# Reading an antibody interface on a bacterial DUF4258 protein

The target is a bacterial DUF4258 domain-containing protein, or possibly one domain of it. Its binding site spans helical residues from F15 to V20, strand residues including V23, V38, C52, Y54, A61 and V63, and loop residues A43 and Q44.

Target sequence: MRTEERGPIREEEVFEAIQVGEVIESYEDDKPYPSILVYGRTAQGRPLHLVCAYAEEEDLAIVITAYEPDPLRWIGYRERR

The binder is an antibody Fv, numbered sequentially along each chain.

Starting design: VH: QVQLQHSGGGLEQPGGSLRISCAASGFTVGSLVESWVRQAPGKGLQWVSTIFVILGLIHYADSVRGRFTVSRDTSKNMVYLQMNSLRVEDTALYYCVKPQQGKEFWGQGTLVTVSS VL: DIQMTQSPATLSVSPGETVTLSCRASQSVYGHYAWYRHKAGQAPMILVSGASPRISGAPARFSGSGYGTEFTLTITSLQSEDFAVYYCLQFYSPSPTFGQGTKVEVK

Computed backbone of the complex, before any changes:
């Protein structure tokens, strides 16, 4: 995955953020599956956003992309400015 | 008005099976993480299992792995804990736990008693 | 497993006092820790989490501090509902573990 800060996001960082992940936006009209925006912090405090496709019939969300949210665009990493 | 409602507890013999469940209502966004935590009489809290919707991961405490299975029915907003090969040390008050938007919600617990 | 060791085991205090509870992890859990209050007859309540700067609904008198292996919970101006058992939790590893608990009781 590509990042702008603190180097590339590592796979273990994604897992750490998942453990505390909270849905902050939902995109029910996305195709081919609805998607959700998840916010979580890594164990060392790095904020991450995860865009996930959610397949309800499979009860599974798949990470499409991960990025470190820009604080100029996000209030508290949860609300868009 | 967010609620977690437990059901399915009771008395069982060692080696028996029991399924307990947790019904969720009033949640405004889906839960990505659901856990079971238990407390044996006179003891502290013990984590039992967590299911993660992202990547479909399920983790169990060593003491229950292979005997307990967690599952979800999203159409009914239900989480289940199937407990097989029950042991006396599984006697506890069982809580389901769901985070949402900076809060963490706990059911009131259901008692499982394993005794001869 | 990562062990969480709480101290003291029991604390006898009067209402209105300020207290500090301690928790030590057997290896670094970085910021992935939490504190809970558990009153008899009620479900546990999360008070602080190192992974989230704010727990909605938790009383402001509770504050957490620490990173890595040493963590504290400070309770200012103890209320009647604060006489309870407190647990720390690490959730850094795939197998979260609670400390053994600290009982806060009326002197």
């Amino acid at each position: 995955m590509r990042t702008e800060e603190r180097g590339p996001i590592r796979e273990e960082e994604v897992f750490e953020a998942i453990q505390v992940g909270e849905v902050i936006e939902s995109y029910e009209d996305d195709k081919p599956y609805p998607s959700i925006l998840v916010y979580g912090r890594t164990a060392q405090g790095r904020p991450l956003h995860l865009v996930c496709a959610y397949a309800e019939e499979e009860d599974l969300a798949i990470v499409i992309t991960a990025y470190e949210p820009d604080p100029l665009r996000w209030i508290g990493y949860r609300e868009r400015r | 008005q967010v609620q977690l409602q437990h059901s399915g507890g009771g008395l069982e013999q060692p080696g028996g099976s029991l399924r307990i469940s947790c019904a969720a209502s009033g949640f405004t966004v889906g839960s990505l993480v659901e856990s079971w935590v238990r407390q044996a009489p006179g003891k502290g809290l013990q984590w039992v299992s967590t299911i993660f919707v992202i990547l479909g991961l399920i983790h169990y405490a060593d003491s229950v792995r292979g005997r307990f299975t967690v599952s979800r029915d999203t159409s009914k907003n239900m989480v289940y804990l199937q407990m097989n090969s029950l042991r006396v040390e599984d006697t506890a008050l069982y809580y389901c736990v769901k985070p949402q938007q900076g809060k963490e919600f706990w059911g009131q617990g259901t008692l499982v008693t394993v005794s001869s | 497993d990562i062990q969480m060791t709480q101290s003291p085991a029991t604390l006898s205090v009067s209402p209105g006092e300020t207290v500090t509870l301690s928790c030590r992890a057997s290896q670094s859990v970085y910021g992935h820790y939490a504190w809970y209050r558990h009153k008899a007859g009620q479900a546990p309540m999360i008070l602080v989490s190192g992974a989230s700067p704010r727990i909605s609904g938790a009383p402001a008198r509770f504050s957490g501090s620490g990173y890595g292996t040493e963590f504290t919970l400070t309770i200012t101006s103890l209320q009647s509902e604060d006489f309870a058992v407190y647990y720390c939790l690490q959730f850094y590893s795939p197998s979260p573990t609670f400390g053994q608990g600290t009982k806060v009781e009326v002197k």

All structures and binding outcomes here are predictions, with no measurement behind them. Each mutant is built on and compared with the reference, the best design so far.

## 1. Light-chain Y30I + H32S

In CDR-L1, Y30 rests against target A43 and Q44, while H32 touches E16, T42 and A43 and hydrogen-bonds to the A43 backbone. Does Y30I + H32S weaken predicted binding?

No, it strengthens it, and this mutant becomes the reference. I30 keeps both contacts, while S32 only grazes A43. A smaller residue may let the loop sit more comfortably, though this pair cannot apportion the credit.

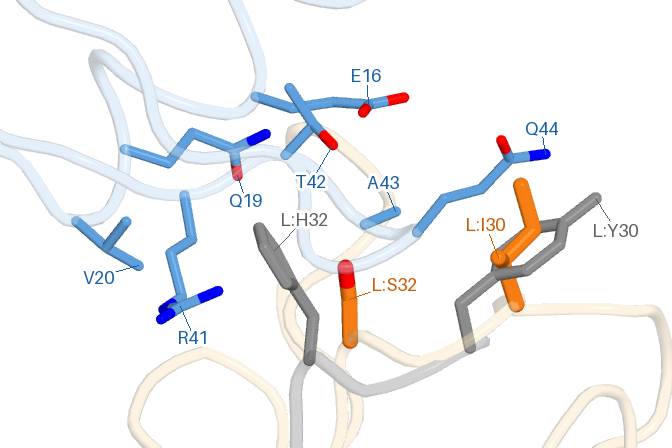
Light-chain Y30I + H32S near target E16, T42, A43 and Q44, with old side chains gray, new ones orange and target residues blue. The close-ups each come from a single predicted structure, whose polar contacts are dashed; only those that persist from model to model count as bonds in the text.

## 2. Heavy-chain G30P + light-chain Y92I

G30 in CDR-H1 brushes target V23, and Y92 in CDR-L3 contacts E16 and A43. Does this pair loosen or tighten the modelled grip?

It tightens it, and both mutations carry forward. P30 meets target Y54, while I92 retains only E16. Proline may add packing and stiffen its loop, but neither mutation is tested alone.

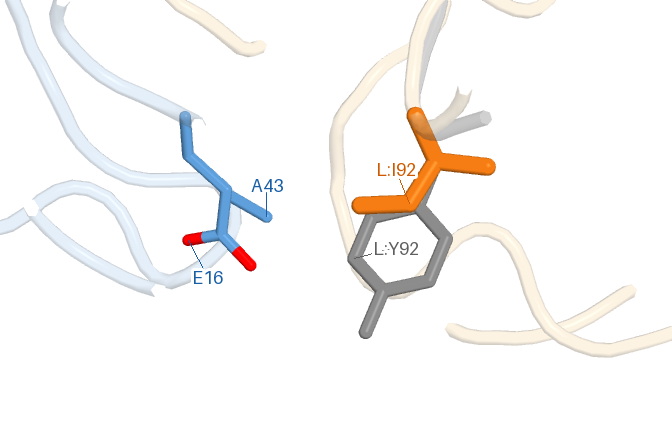
Light-chain Y92I beside target E16 and A43.

## 3. Heavy-chain L55I + Q100K

L55 in CDR-H2 lies against target F15 and I18; Q100 in CDR-H3 has no lasting contact. Is L55I + Q100K a predicted downgrade?

Yes, and the reference stands. I55 keeps F15 and makes a backbone hydrogen bond with A61 but loses I18, while K100 hardly reaches E22. Branching near the backbone may suit position 55 poorly, though the lysine could also be responsible.

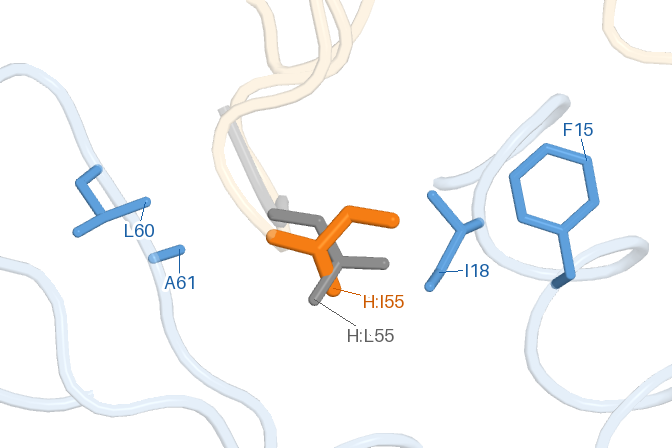
Heavy-chain L55I near target F15, I18 and A61.

## 4. Heavy-chain V53G + L55F

V53 in CDR-H2 skims target Y54, D59 and A61, and L55 touches F15 and I18. Do these mutations make a weaker predicted binder?

Yes, far weaker. G53 only grazes D59, F55 trades F15 for C52 and A61, and heavy-chain P30 loses Y54. A flexible glycine and a bulky ring may together unsettle the loop.

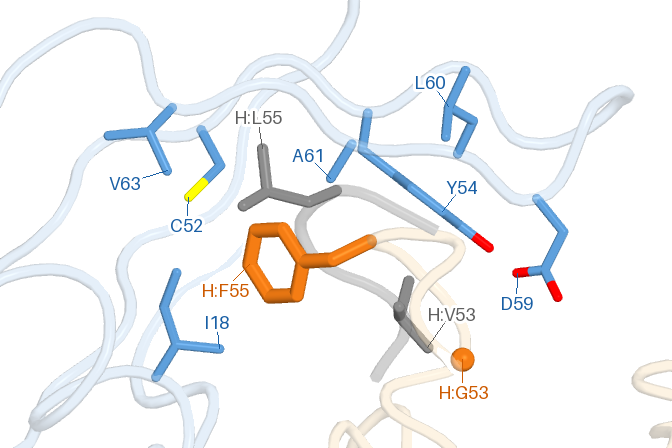
Heavy-chain V53G + L55F among target I18, C52, D59 and A61.

## 5. Heavy-chain I54L

I54 in CDR-H2 sits against target I18 and C52. Does I54L weaken or strengthen the computed grip?

It strengthens it, giving a new reference. L54 keeps both partners and adds A61 and V63, although neighboring L55 loses F15. Leucine is the same size but branches farther from the backbone, which probably fits this hydrophobic patch better.

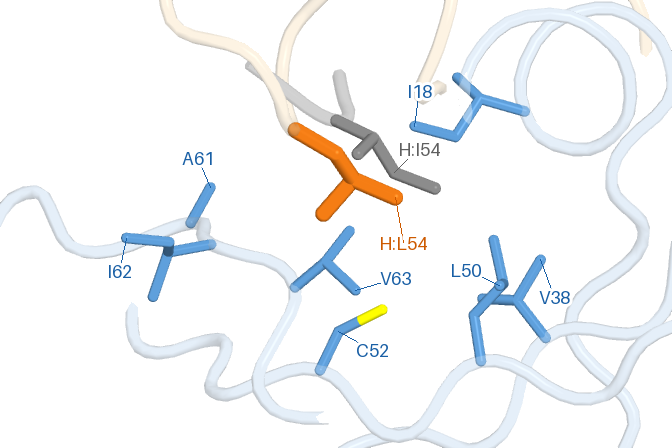
Heavy-chain I54L among target I18, C52, A61 and V63.

## 6. Light-chain I30Y + P94R

I30 contacts target A43 and Q44, and P94 in CDR-L3 rests on F15. Should I30Y + P94R count as a predicted downgrade?

No, it is essentially a lateral move, so the reference stays. Both new residues keep those partners. Position 30 seems to accept either side chain, suggesting that H32S matters more in the first mutant.

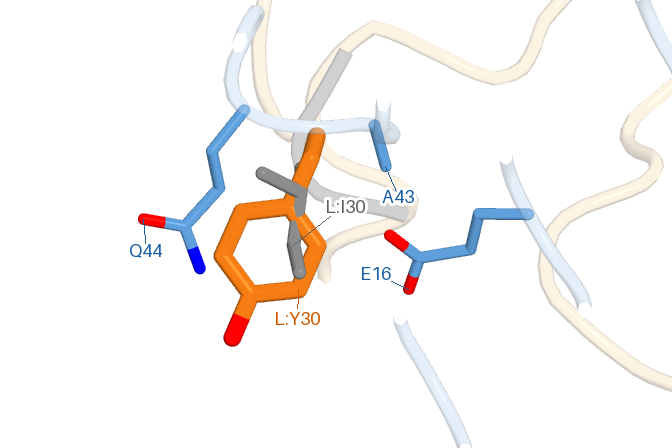
Light-chain I30Y beside target A43 and Q44.

## 7. Light-chain S32F + P94R

S32 just reaches target A43, and P94 touches F15. Is this mutant expected to bind more weakly?

Yes, much more weakly. F32 contacts E16, T42 and A43, and R94 adds a salt bridge with E12. However, light-chain G31 loses its backbone hydrogen bond with A43, and I30 loses Q44. The ring may push CDR-L1 out of place.

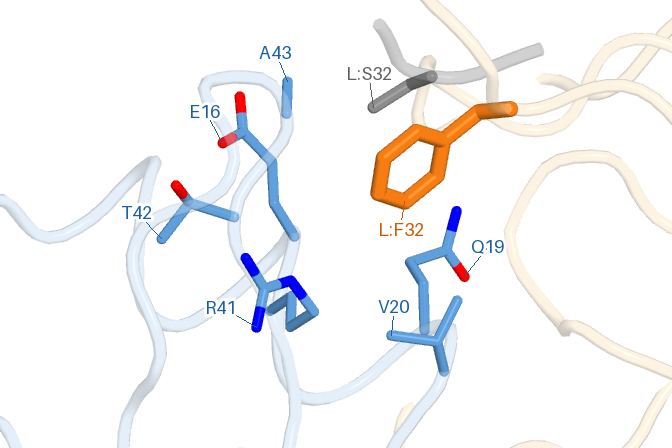
Light-chain S32F near target E16, T42 and A43.

## 8. Light-chain V29T + F91L

V29 in CDR-L1 grazes target A43. F91 in CDR-L3 lies against Q19 and V20, and its backbone hydrogen-bonds to Q19. What does V29T + F91L do to the predicted grip?

It weakens it greatly. Neither new residue holds a steady contact, and heavy-chain contacts rearrange. Losing the ring against the helix is the likelier cause, but V29T may contribute.

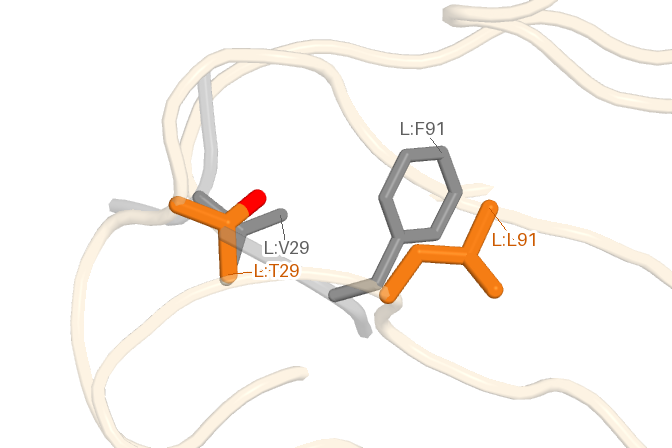
Light-chain V29T + F91L, with the old binder overlaid on the new pose and no target residue close enough to draw.

## 9. Light-chain P53E + P94L

P53 in CDR-L2 brushes target R41, and P94 contacts F15. Is this pair a step down in predicted binding?

No, a step sideways, and it is not kept. E53 forms a salt bridge with R41 and L94 adds Q19, but light-chain F91 loses its hydrogen bond and heavy-chain F52 loses F15. Gains and losses may cancel.

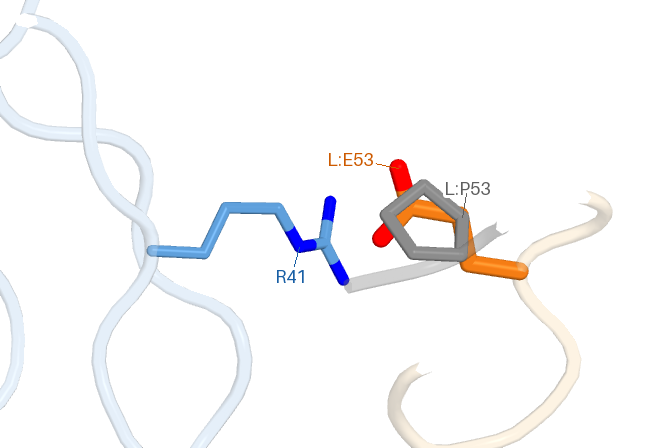
Light-chain P53E beside target R41.

## 10. Light-chain S32F

S32 makes only glancing contact with target A43. Does S32F alone weaken modelled binding?

Yes, severely. F32 again reaches E16, T42 and A43, while the G31 hydrogen bond and the I30 contact with Q44 again disappear. This mutation suffices to explain the seventh mutant, probably because its bulk displaces the loop.

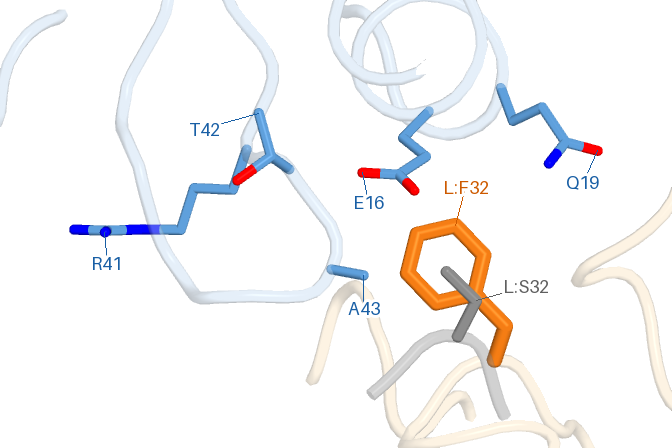
Light-chain S32F near target E16, Q19, T42 and A43.

## 11. Heavy-chain L55I + light-chain S32N

L55 now touches only target I18, and S32 skims A43. Does the computed grip weaken or strengthen with this pair?

It weakens sharply. The binder shifts, I55 contacts F15 and I18, and N32 has no stable partner. Heavy-chain L54 loses V63 and F52 loses F15. Either mutation could disturb the seating.

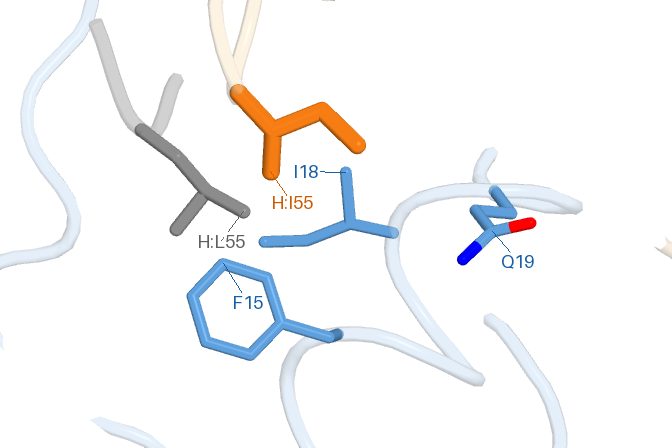
Heavy-chain L55I near target F15, I18 and Q19.

## 12. Heavy-chain L55P

L55 rests on target I18. Is L55P predicted to be a downgrade?

Yes, a large one. P55 leaves I18 and only brushes L60 and A61, while light-chain F91 stops packing against Q19. Proline probably lacks leucine's fit and constrains the CDR-H2 backbone unfavorably.

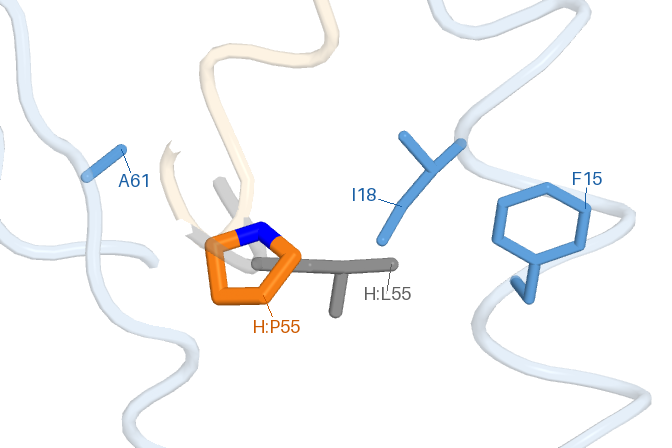
Heavy-chain L55P near target F15, I18 and A61.

## 13. Heavy-chain L32S + light-chain P53V

L32 in CDR-H1 contacts target V38, and P53 grazes R41. Is the resulting binder expected to be weaker?

Yes, weaker. S32 hydrogen-bonds to the I18 backbone and V53 meets Y39 and G40, but heavy-chain L54 swaps A61 and V63 for I36 and Y54. The new contacts may not repay the disturbed hydrophobic fit; neither mutation is isolated.

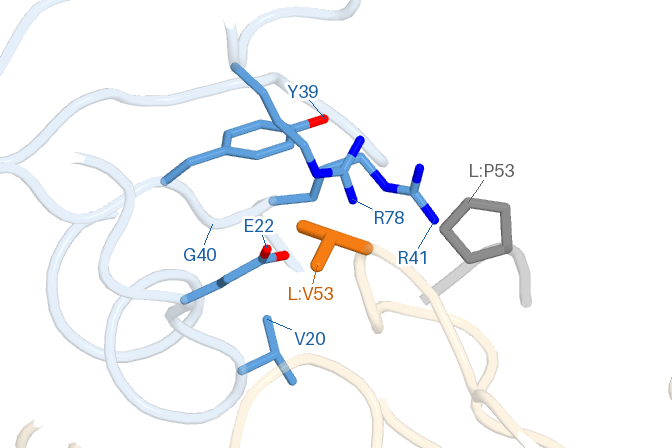
Light-chain P53V near target Y39, G40 and R41, with the old binder overlaid on the new pose.

## 14. Heavy-chain F52Y

F52 in CDR-H2 lies against target F15 and Q19. Does F52Y loosen or tighten the predicted hold?

Neither; it is essentially unchanged, and the reference remains. Y52 keeps Q19 but loses F15, while heavy-chain L32 moves from V38 to V23 and Y54. The added hydroxyl appears tolerable without being useful.

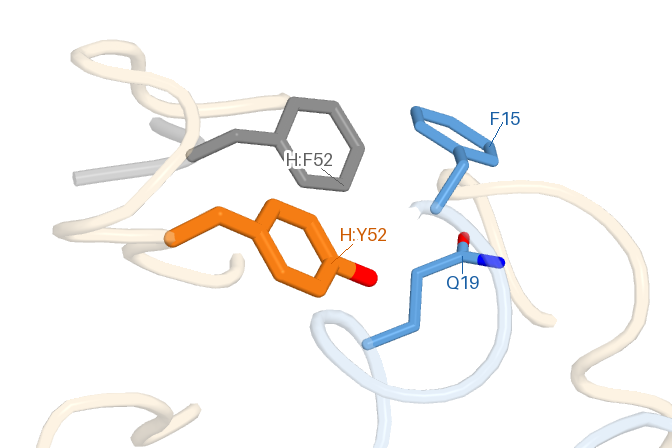
Heavy-chain F52Y beside target F15 and Q19.

## 15. Light-chain P94R

P94 sits against target F15. Does P94R alone rank below the reference in predicted binding?

No, about level, and it is not adopted. R94 still contacts F15, as leucine does here, so the position seems permissive. This also supports reading I30Y as neutral in the sixth mutant.

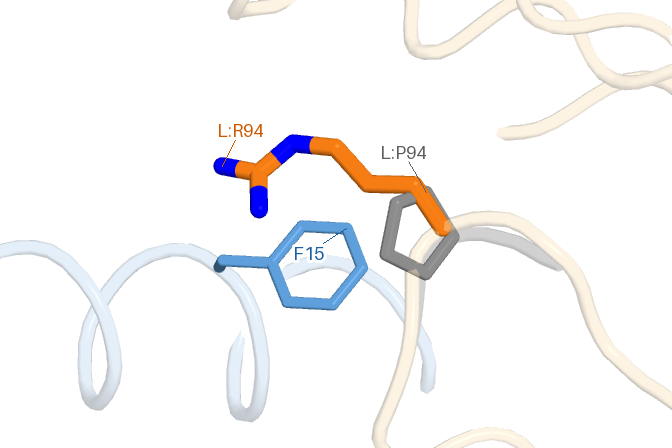
Light-chain P94R beside target F15.

## 16. Heavy-chain L32M + L55M

L32 touches target V38, and L55 touches I18. Do two methionines make a weaker modelled binder?

Yes, far weaker. M32 moves to V23, I36 and Y54, while M55 loses I18 and makes a backbone hydrogen bond with A61. Heavy-chain V33 also loses I18, and F52 loses F15. Flexible, unbranched side chains may fit less snugly, though their separate effects are unknown.

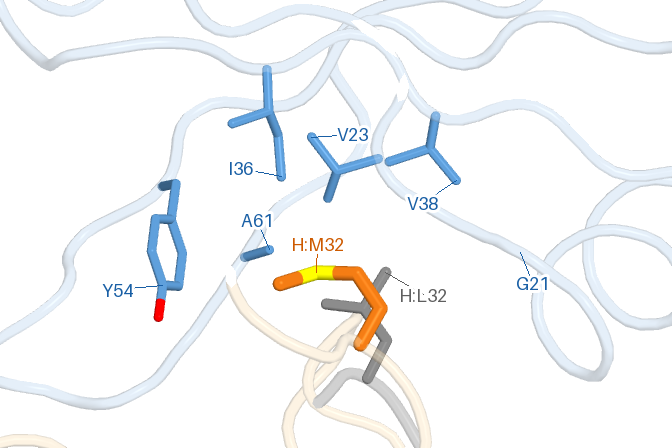
Heavy-chain L32M among target V23, I36, V38 and Y54.

## What the target wants

The best design is the fifth mutant, carrying heavy-chain G30P + I54L and light-chain Y30I + H32S + Y92I. It is predicted to bind far better than the starting design, with a confidently modelled interface.

Final design: VH: QVQLQHSGGGLEQPGGSLRISCAASGFTVPSLVESWVRQAPGKGLQWVSTIFVLLGLIHYADSVRGRFTVSRDTSKNMVYLQMNSLRVEDTALYYCVKPQQGKEFWGQGTLVTVSS VL: DIQMTQSPATLSVSPGETVTLSCRASQSVIGSYAWYRHKAGQAPMILVSGASPRISGAPARFSGSGYGTEFTLTITSLQSEDFAVYYCLQFISPSPTFGQGTKVEVK

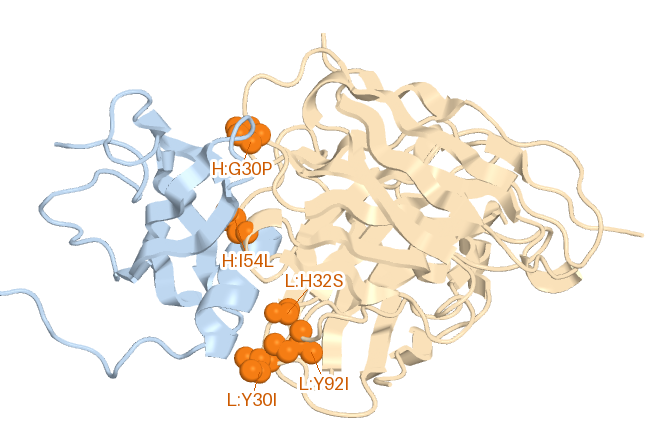
The final complex, with the target pale blue, the binder pale orange and side chains that differ from the start as orange spheres.

On the heavy chain, the predictions favor precisely shaped hydrophobic residues. The clearest gain is L54 against target I18, C52, A61 and V63. They also favor keeping L55 on I18, since every mutant replacing it fares worse, although only proline is tested alone. Evidence for L32 on V38 and P30 on Y54 comes from paired mutations. Position 52 accepts phenylalanine or tyrosine against Q19.

On the light chain, the predictions favor small S32, which apparently lets G31 hydrogen-bond to A43, and probably aromatic F91 against Q19 and V20. Positions 30 and 94 tolerate variety.

The predictions argue against bulk at light-chain 32, proline at heavy-chain 55, and adding salt bridges or other contacts at the expense of the existing fit.